Biochemist: The target is ribosomal protein uL23 from Roseiflexus castenholzii: MNAHQIIIRPLITEKNTNLMRFNKYSFEVDRNATKQQIKRAIEEIFSVRVTAVHTMNVRGKLRRRGRQYGYTPDWKKAIVTLAEGDRIDLFEGA

The starting nanobody, numbered sequentially rather than by an antibody scheme, is: QVQLVESGGGLVQPGRSLRLSCAASGYGSLFFYMAWYRQAPGKQRELVASIYRSGSTYYADSVKGRFTISRDNGKNTVYLQMNSLKPEDTAVYYCNVGRDEYWGQGTQVTVSS

Predicted structure:
Amino acid sequence: MNAHQIIIRPLITEKNTNLMRFNKYSFEVDRNATKQQIKRAIEEIFSVRVTAVHTMNVRGKLRRRGRQYGYTPDWKKAIVTLAEGDRIDLFEGA
Amino acid sequence: QVQLVESGGGLVQPGRSLRLSCAASGYGSLFFYMAWYRQAPGKQRELVASIYRSGSTYYADSVKGRFTISRDNGKNTVYLQMNSLKPEDTAVYYCNVGRDEYWGQGTQVTVSS
């Protein structure tokens, strides 16, 4: 499983954006990815050092589709902590 | 609203080169990941190359060493330089952003004598 398959997208919420002040970055990751795979993928993609990885499973949401209901798929969230001095530019860079 | 405009496809002889471009309009974290896919008649759509805004790239084994993906972050444009084209590269090429969310209309690439 390559790094581009492991790291799916950044999670941009008010809470997750506030964590960036503490060098913590949140991503949706592959459901089967291990903490070590996530660490290596982030380090490869962004050329940074990762000092910690925390993962959690997020349950899919109940959504209305016309007259029917269905659940969105469950997914995995990762919060990575970078070494001092490293950062990831998740927005339009200056 | 996100719009994707592919260009650069065409008919070329084997061994020649083409450069595909995809200009994306819109904004947000959707352009964190951009990719090129292709689909030949009767086959499933397959990933050709992908690129993160950081510059990290990935290539399918079938195109490594021949194709180069690049991007201009200032223009939200992704490029695919296709060198040493083979008949097997014949397909409709699609620009992709946001993983499975947004797709261009496709541009035809035909490699034939």

What does the site look like?

Structural biologist: On the target, it spans helical His4, Ile45 and Phe46, strand residues Ile8 to Pro10, and loop residues including Ile7 and Leu90. The binder's CDR2 gathers around His4 and Ile45, its CDR1 meets a hydrophobic patch, and its CDR3 reaches the target backbone. All the structures and binding effects here come from computation, not measurement. Each variant is compared with the reference, the best design so far.

Biochemist: What does Y33K do in CDR1?

Structural biologist: It is predicted to destabilize the complex greatly. Tyr33 only grazes target His4, yet with lysine no reliable binding mode emerges. That slight contact doesn't explain the loss; perhaps the ring supports the binder's own loops.

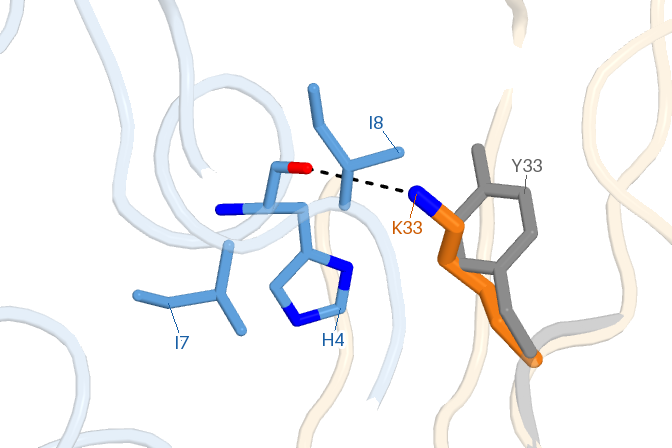
Y33K beside target His4, Ile7 and Ile8, with the old side chain gray, the new one orange and target residues blue. Throughout, dashed lines are the polar contacts of just the one model drawn; the discussion ignores those that don't recur across predictions.

Biochemist: And S29I, in the same loop?

Structural biologist: The predicted effect is about neutral. Ser29 brushes target Ile12, whereas isoleucine lies against Pro10, Ile12, Leu90 and Phe91. Meanwhile, binder Phe32 trades target Phe46 and Leu90 for Ile8 and Arg9, which may offset the gain. Serine stays.

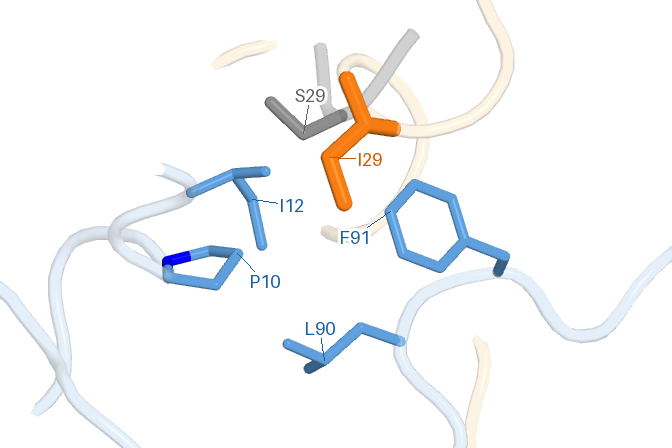
S29I with target Pro10, Ile12, Leu90 and Phe91.

Biochemist: What about R99M in CDR3?

Structural biologist: The predicted effect is strongly negative. Arg99 hydrogen-bonds to the backbone of target His4, Ile7 and Ile8 and rests against Ile8 and Arg9. Methionine's side chain cannot donate those bonds, probably why the binder's placement becomes uncertain.

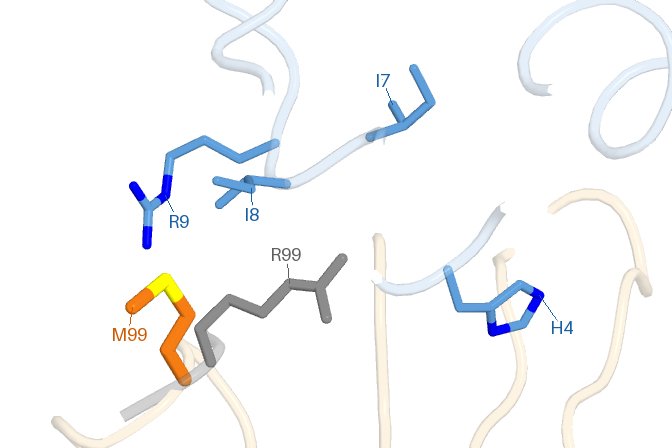
R99M overlaid on the reference pose, with target His4, Ile7, Ile8 and Arg9.

Biochemist: How does S50L fare in CDR2?

Structural biologist: It is predicted to destabilize the complex severely. Ser50 hydrogen-bonds to target His4, and the leucine variant has no dependable pose. Leucine removes the hydroxyl and may crowd the histidine.

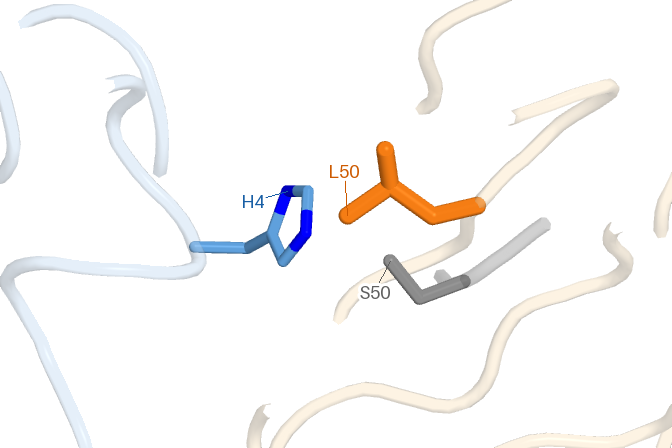
S50L with target His4.

Biochemist: What happens with F32Y in CDR1?

Structural biologist: A large negative effect is predicted. Phe32 nestles against target Pro10, Phe46 and Leu90, while tyrosine leaves the docking unresolved. Burying a hydroxyl in this nonpolar patch is probably costly.

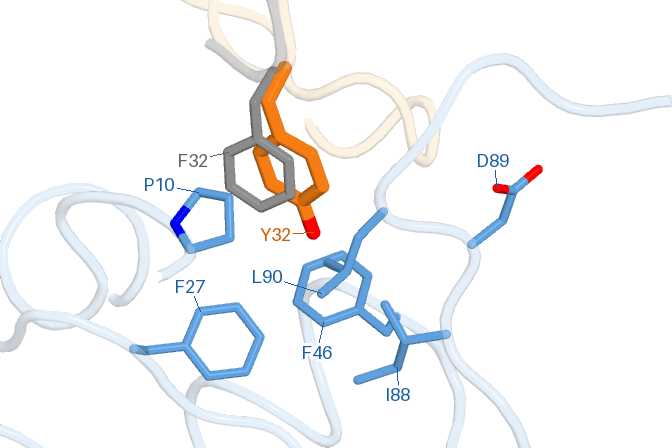
F32Y overlaid on the reference pose, with target Pro10, Phe27, Phe46 and Leu90.

Biochemist: And S54D in CDR2?

Structural biologist: This substitution is predicted to destabilize the complex sharply. Ser54 hydrogen-bonds to the backbone of target Ile45 and sits against Phe46. Aspartate yields no credible pose, plausibly because it replaces a hydrogen-bond donor with a charge beside hydrophobic residues.

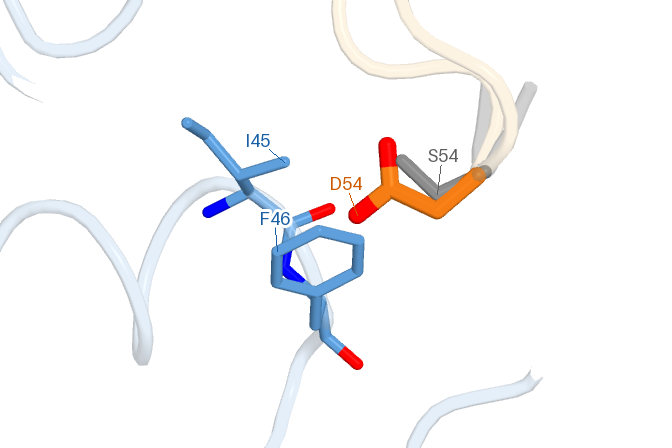
S54D overlaid on the reference pose, with target Ile45 and Phe46.

Biochemist: What about nearby S56N?

Structural biologist: Its predicted effect is very negative. Ser56 hydrogen-bonds to target His4 through both backbone and side chain, and contacts Ile45. Asparagine is also polar, but the binder cannot be placed reliably, suggesting that size and geometry matter here.

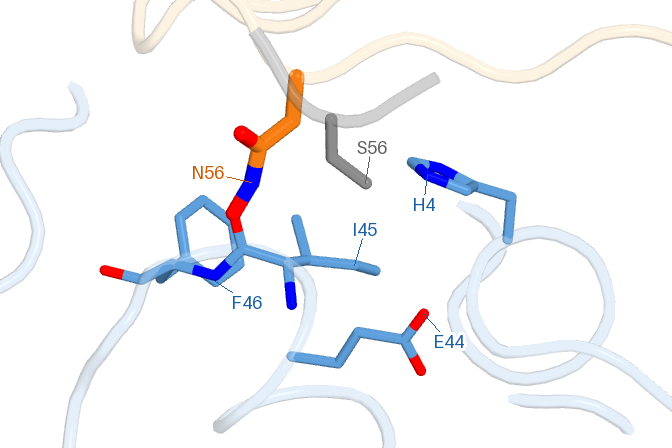
S56N with target His4, Glu44, Ile45 and Phe46.

Biochemist: What does S29Y do?

Structural biologist: Predicted stability is essentially unchanged. Tyrosine, like serine, only skims target Ile12, so the ring seems to add little. The starting design remains the reference.

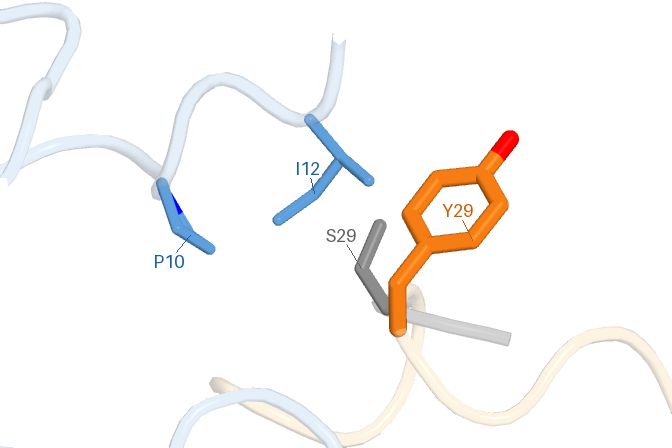
S29Y with target Pro10 and Ile12.

Biochemist: And R53T in CDR2?

Structural biologist: It is predicted to stabilize the complex, and this variant becomes the reference. Arg53 hydrogen-bonds to the backbone of target Leu90 and leans on Phe91; threonine makes only glancing contact with Phe46, Asp89 and Glu92. The contacts alone don't explain the gain. Possibly, holding a long, flexible arginine there costs more than its interactions return.

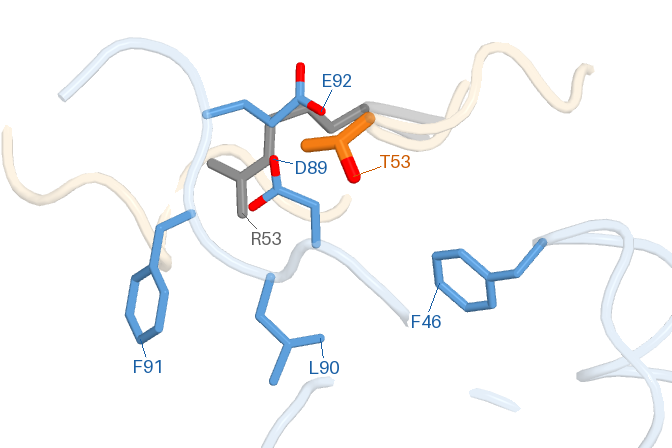
R53T with target Phe46, Asp89, Leu90, Phe91 and Glu92.

Biochemist: With Thr53 in place, what does S29D do?

Structural biologist: The predicted effect is negative. Ser29 now lightly touches target Ile12 and Phe91, but aspartate keeps no lasting contact. The backbone hydrogen bond from binder Gly98 to target Arg9 also disappears. A charge may suit these nonpolar neighbours poorly.

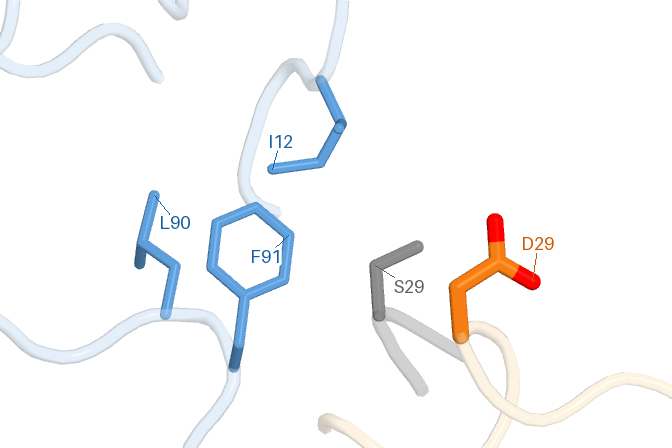
S29D with target Ile12, Leu90 and Phe91.

Biochemist: And S29T?

Structural biologist: It too is predicted to destabilize the complex. Threonine loses the same light contacts, and binder Phe32 parts from target Phe27. Charge therefore cannot be the whole story at position 29; substitutions here may shift how the binder sits.

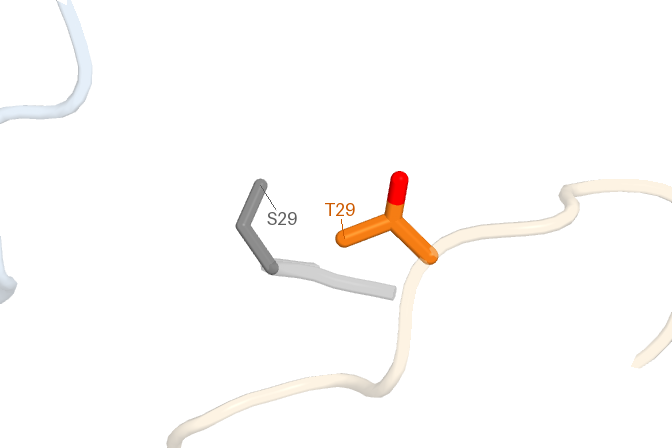
S29T, with the reference binder overlaid on the variant's pose.

Biochemist: What about G28S, next door?

Structural biologist: No appreciable effect is predicted, so glycine stays. Gly28 has no persistent target contact, and serine just reaches target Phe91 and Ala94, apparently too lightly to matter.

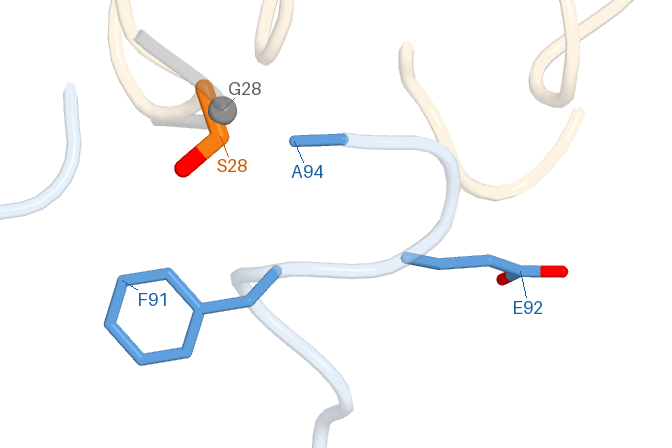
G28S with target Phe91, Glu92 and Ala94.

Biochemist: How does S56L fare?

Structural biologist: Leucine is predicted to destabilize the complex greatly. It cannot reproduce serine's side-chain hydrogen bond to target His4, and no clear pose emerges. Together with asparagine, it suggests that this position needs a small hydrogen-bonding residue.

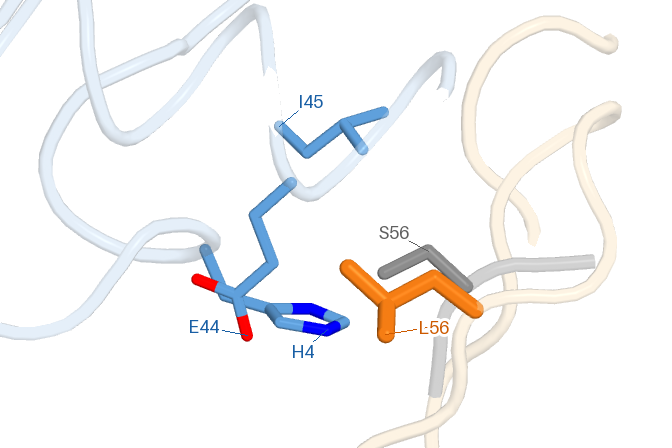
S56L with target His4, Glu44 and Ile45.

Biochemist: What does F32Y do in the Thr53 background?

Structural biologist: Again, the predicted effect is strongly negative. Phe32 here lies among target Ile7, Arg9, Pro10, Phe27, Phe46 and Leu90, whereas the tyrosine variant lacks a trustworthy placement. The pocket seems to reject the hydroxyl in both backgrounds.

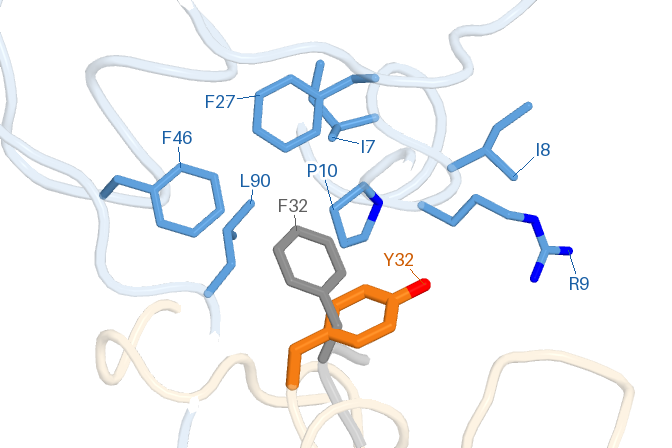
F32Y with target Ile7, Arg9, Pro10, Phe27, Phe46 and Leu90.

Biochemist: And Y33H?

Structural biologist: It is predicted to destabilize the complex severely. Histidine sits more closely against target His4 than tyrosine does, binder Tyr52 gains packing with target Ile7, and binder Arg99 and Glu101 form salt bridges with target Asp30 and Arg9, respectively. However, Arg99 loses its hydrogen bonds to the His4 and Ile7 backbone, and binder Ser56 loses its backbone bond to His4. Those bonds may be worth more than all the additions.

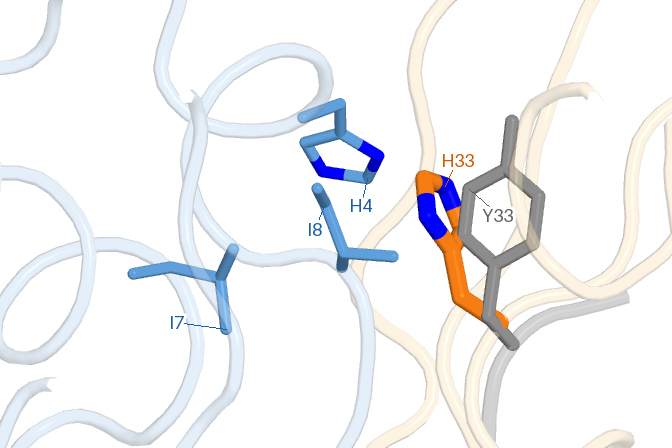
Y33H with target His4, Ile7 and Ile8.

Biochemist: What about Y52F in CDR2?

Structural biologist: The predicted effect is positive, and Phe52 joins Thr53 in the reference. The ring stays against target His4 and Ile45 but gives up tyrosine's hydrogen bonds to the His4 and Ile7 backbone. Target Arg9 also loses its hydrogen bond with binder Gly98 and its packing with Arg99. The gain isn't evident from these contacts. Perhaps the hydroxyl fails to repay the cost of shedding water, since Arg99 already bonds to that stretch of backbone.

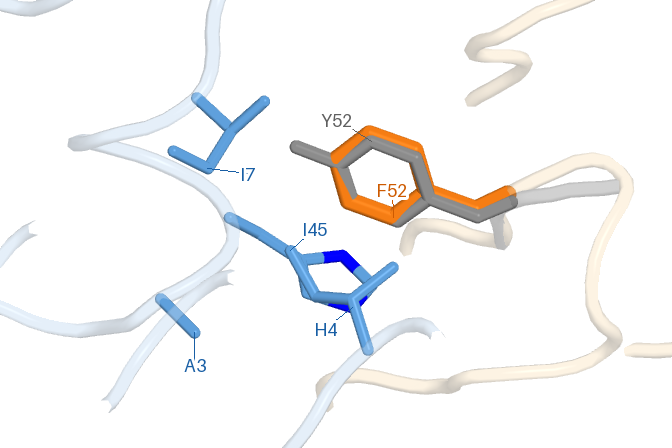
Y52F with target Ala3, His4, Ile7 and Ile45.

Biochemist: On that reference, what does R99L do?

Structural biologist: It is predicted to destabilize the complex heavily. Arg99 still bonds to the backbone of target His4, Ile7 and Ile8. Leucine could offer packing against Ile8 but no side-chain donors, and its variant has no convincing pose.

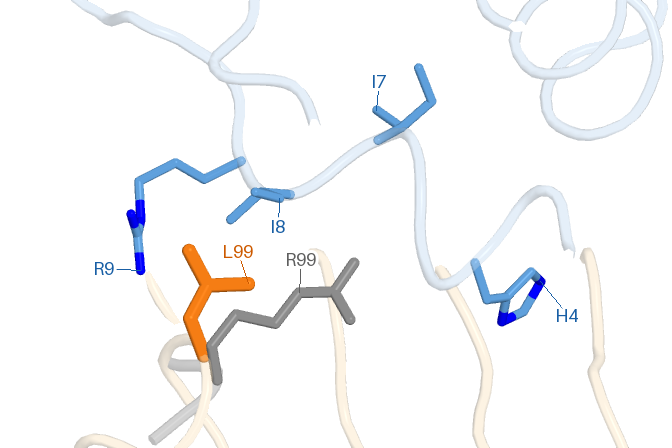
R99L overlaid on the reference pose, with target His4, Ile7, Ile8 and Arg9.

Biochemist: And R99S?

Structural biologist: Serine also has a large negative predicted effect, leaving the binding mode uncertain. It can donate a hydrogen bond, but presumably lacks arginine's reach and ability to bridge several target carbonyls.

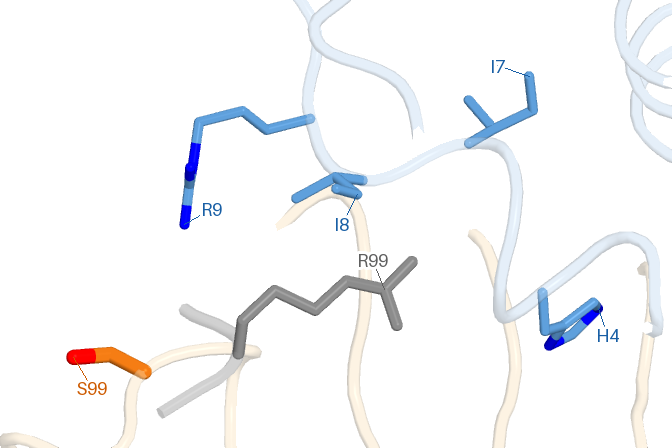
R99S overlaid on the reference pose, with target His4, Ile7, Ile8 and Arg9.

Biochemist: Which design comes out best overall?

Structural biologist: The one carrying R53T and Y52F. Together they are predicted to stabilize the complex greatly relative to the start, with a confidently modelled interface. Its sequence is: QVQLVESGGGLVQPGRSLRLSCAASGYGSLFFYMAWYRQAPGKQRELVASIFTSGSTYYADSVKGRFTISRDNGKNTVYLQMNSLKPEDTAVYYCNVGRDEYWGQGTQVTVSS

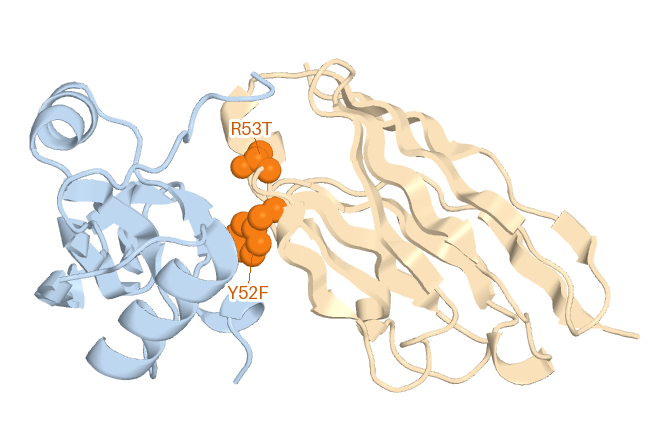
The final complex, with the target pale blue, the binder pale orange, and the R53T and Y52F side chains as orange spheres.

Biochemist: So what does this target want from a binder?

Structural biologist: The predictions favor phenylalanine at binder position 32, in the hydrophobic pocket around target Pro10, Phe27 and Phe46, and arginine at 99, bonding to the target backbone. In CDR2, they favor small hydrogen-bonding serines at 50, 54 and 56, with aromatic Phe52 and Tyr58 completing the surface against target His4 and its surroundings. They prefer threonine to arginine at 53, and retain Tyr33 despite its slight contact. None of the substitutions at 28 or 29 offers a predicted benefit.

They argue against hydroxyls on the rings at 32 and 52, bulk or charge in place of the CDR2 serines, and new contacts gained at the expense of Arg99's bonds to the target backbone.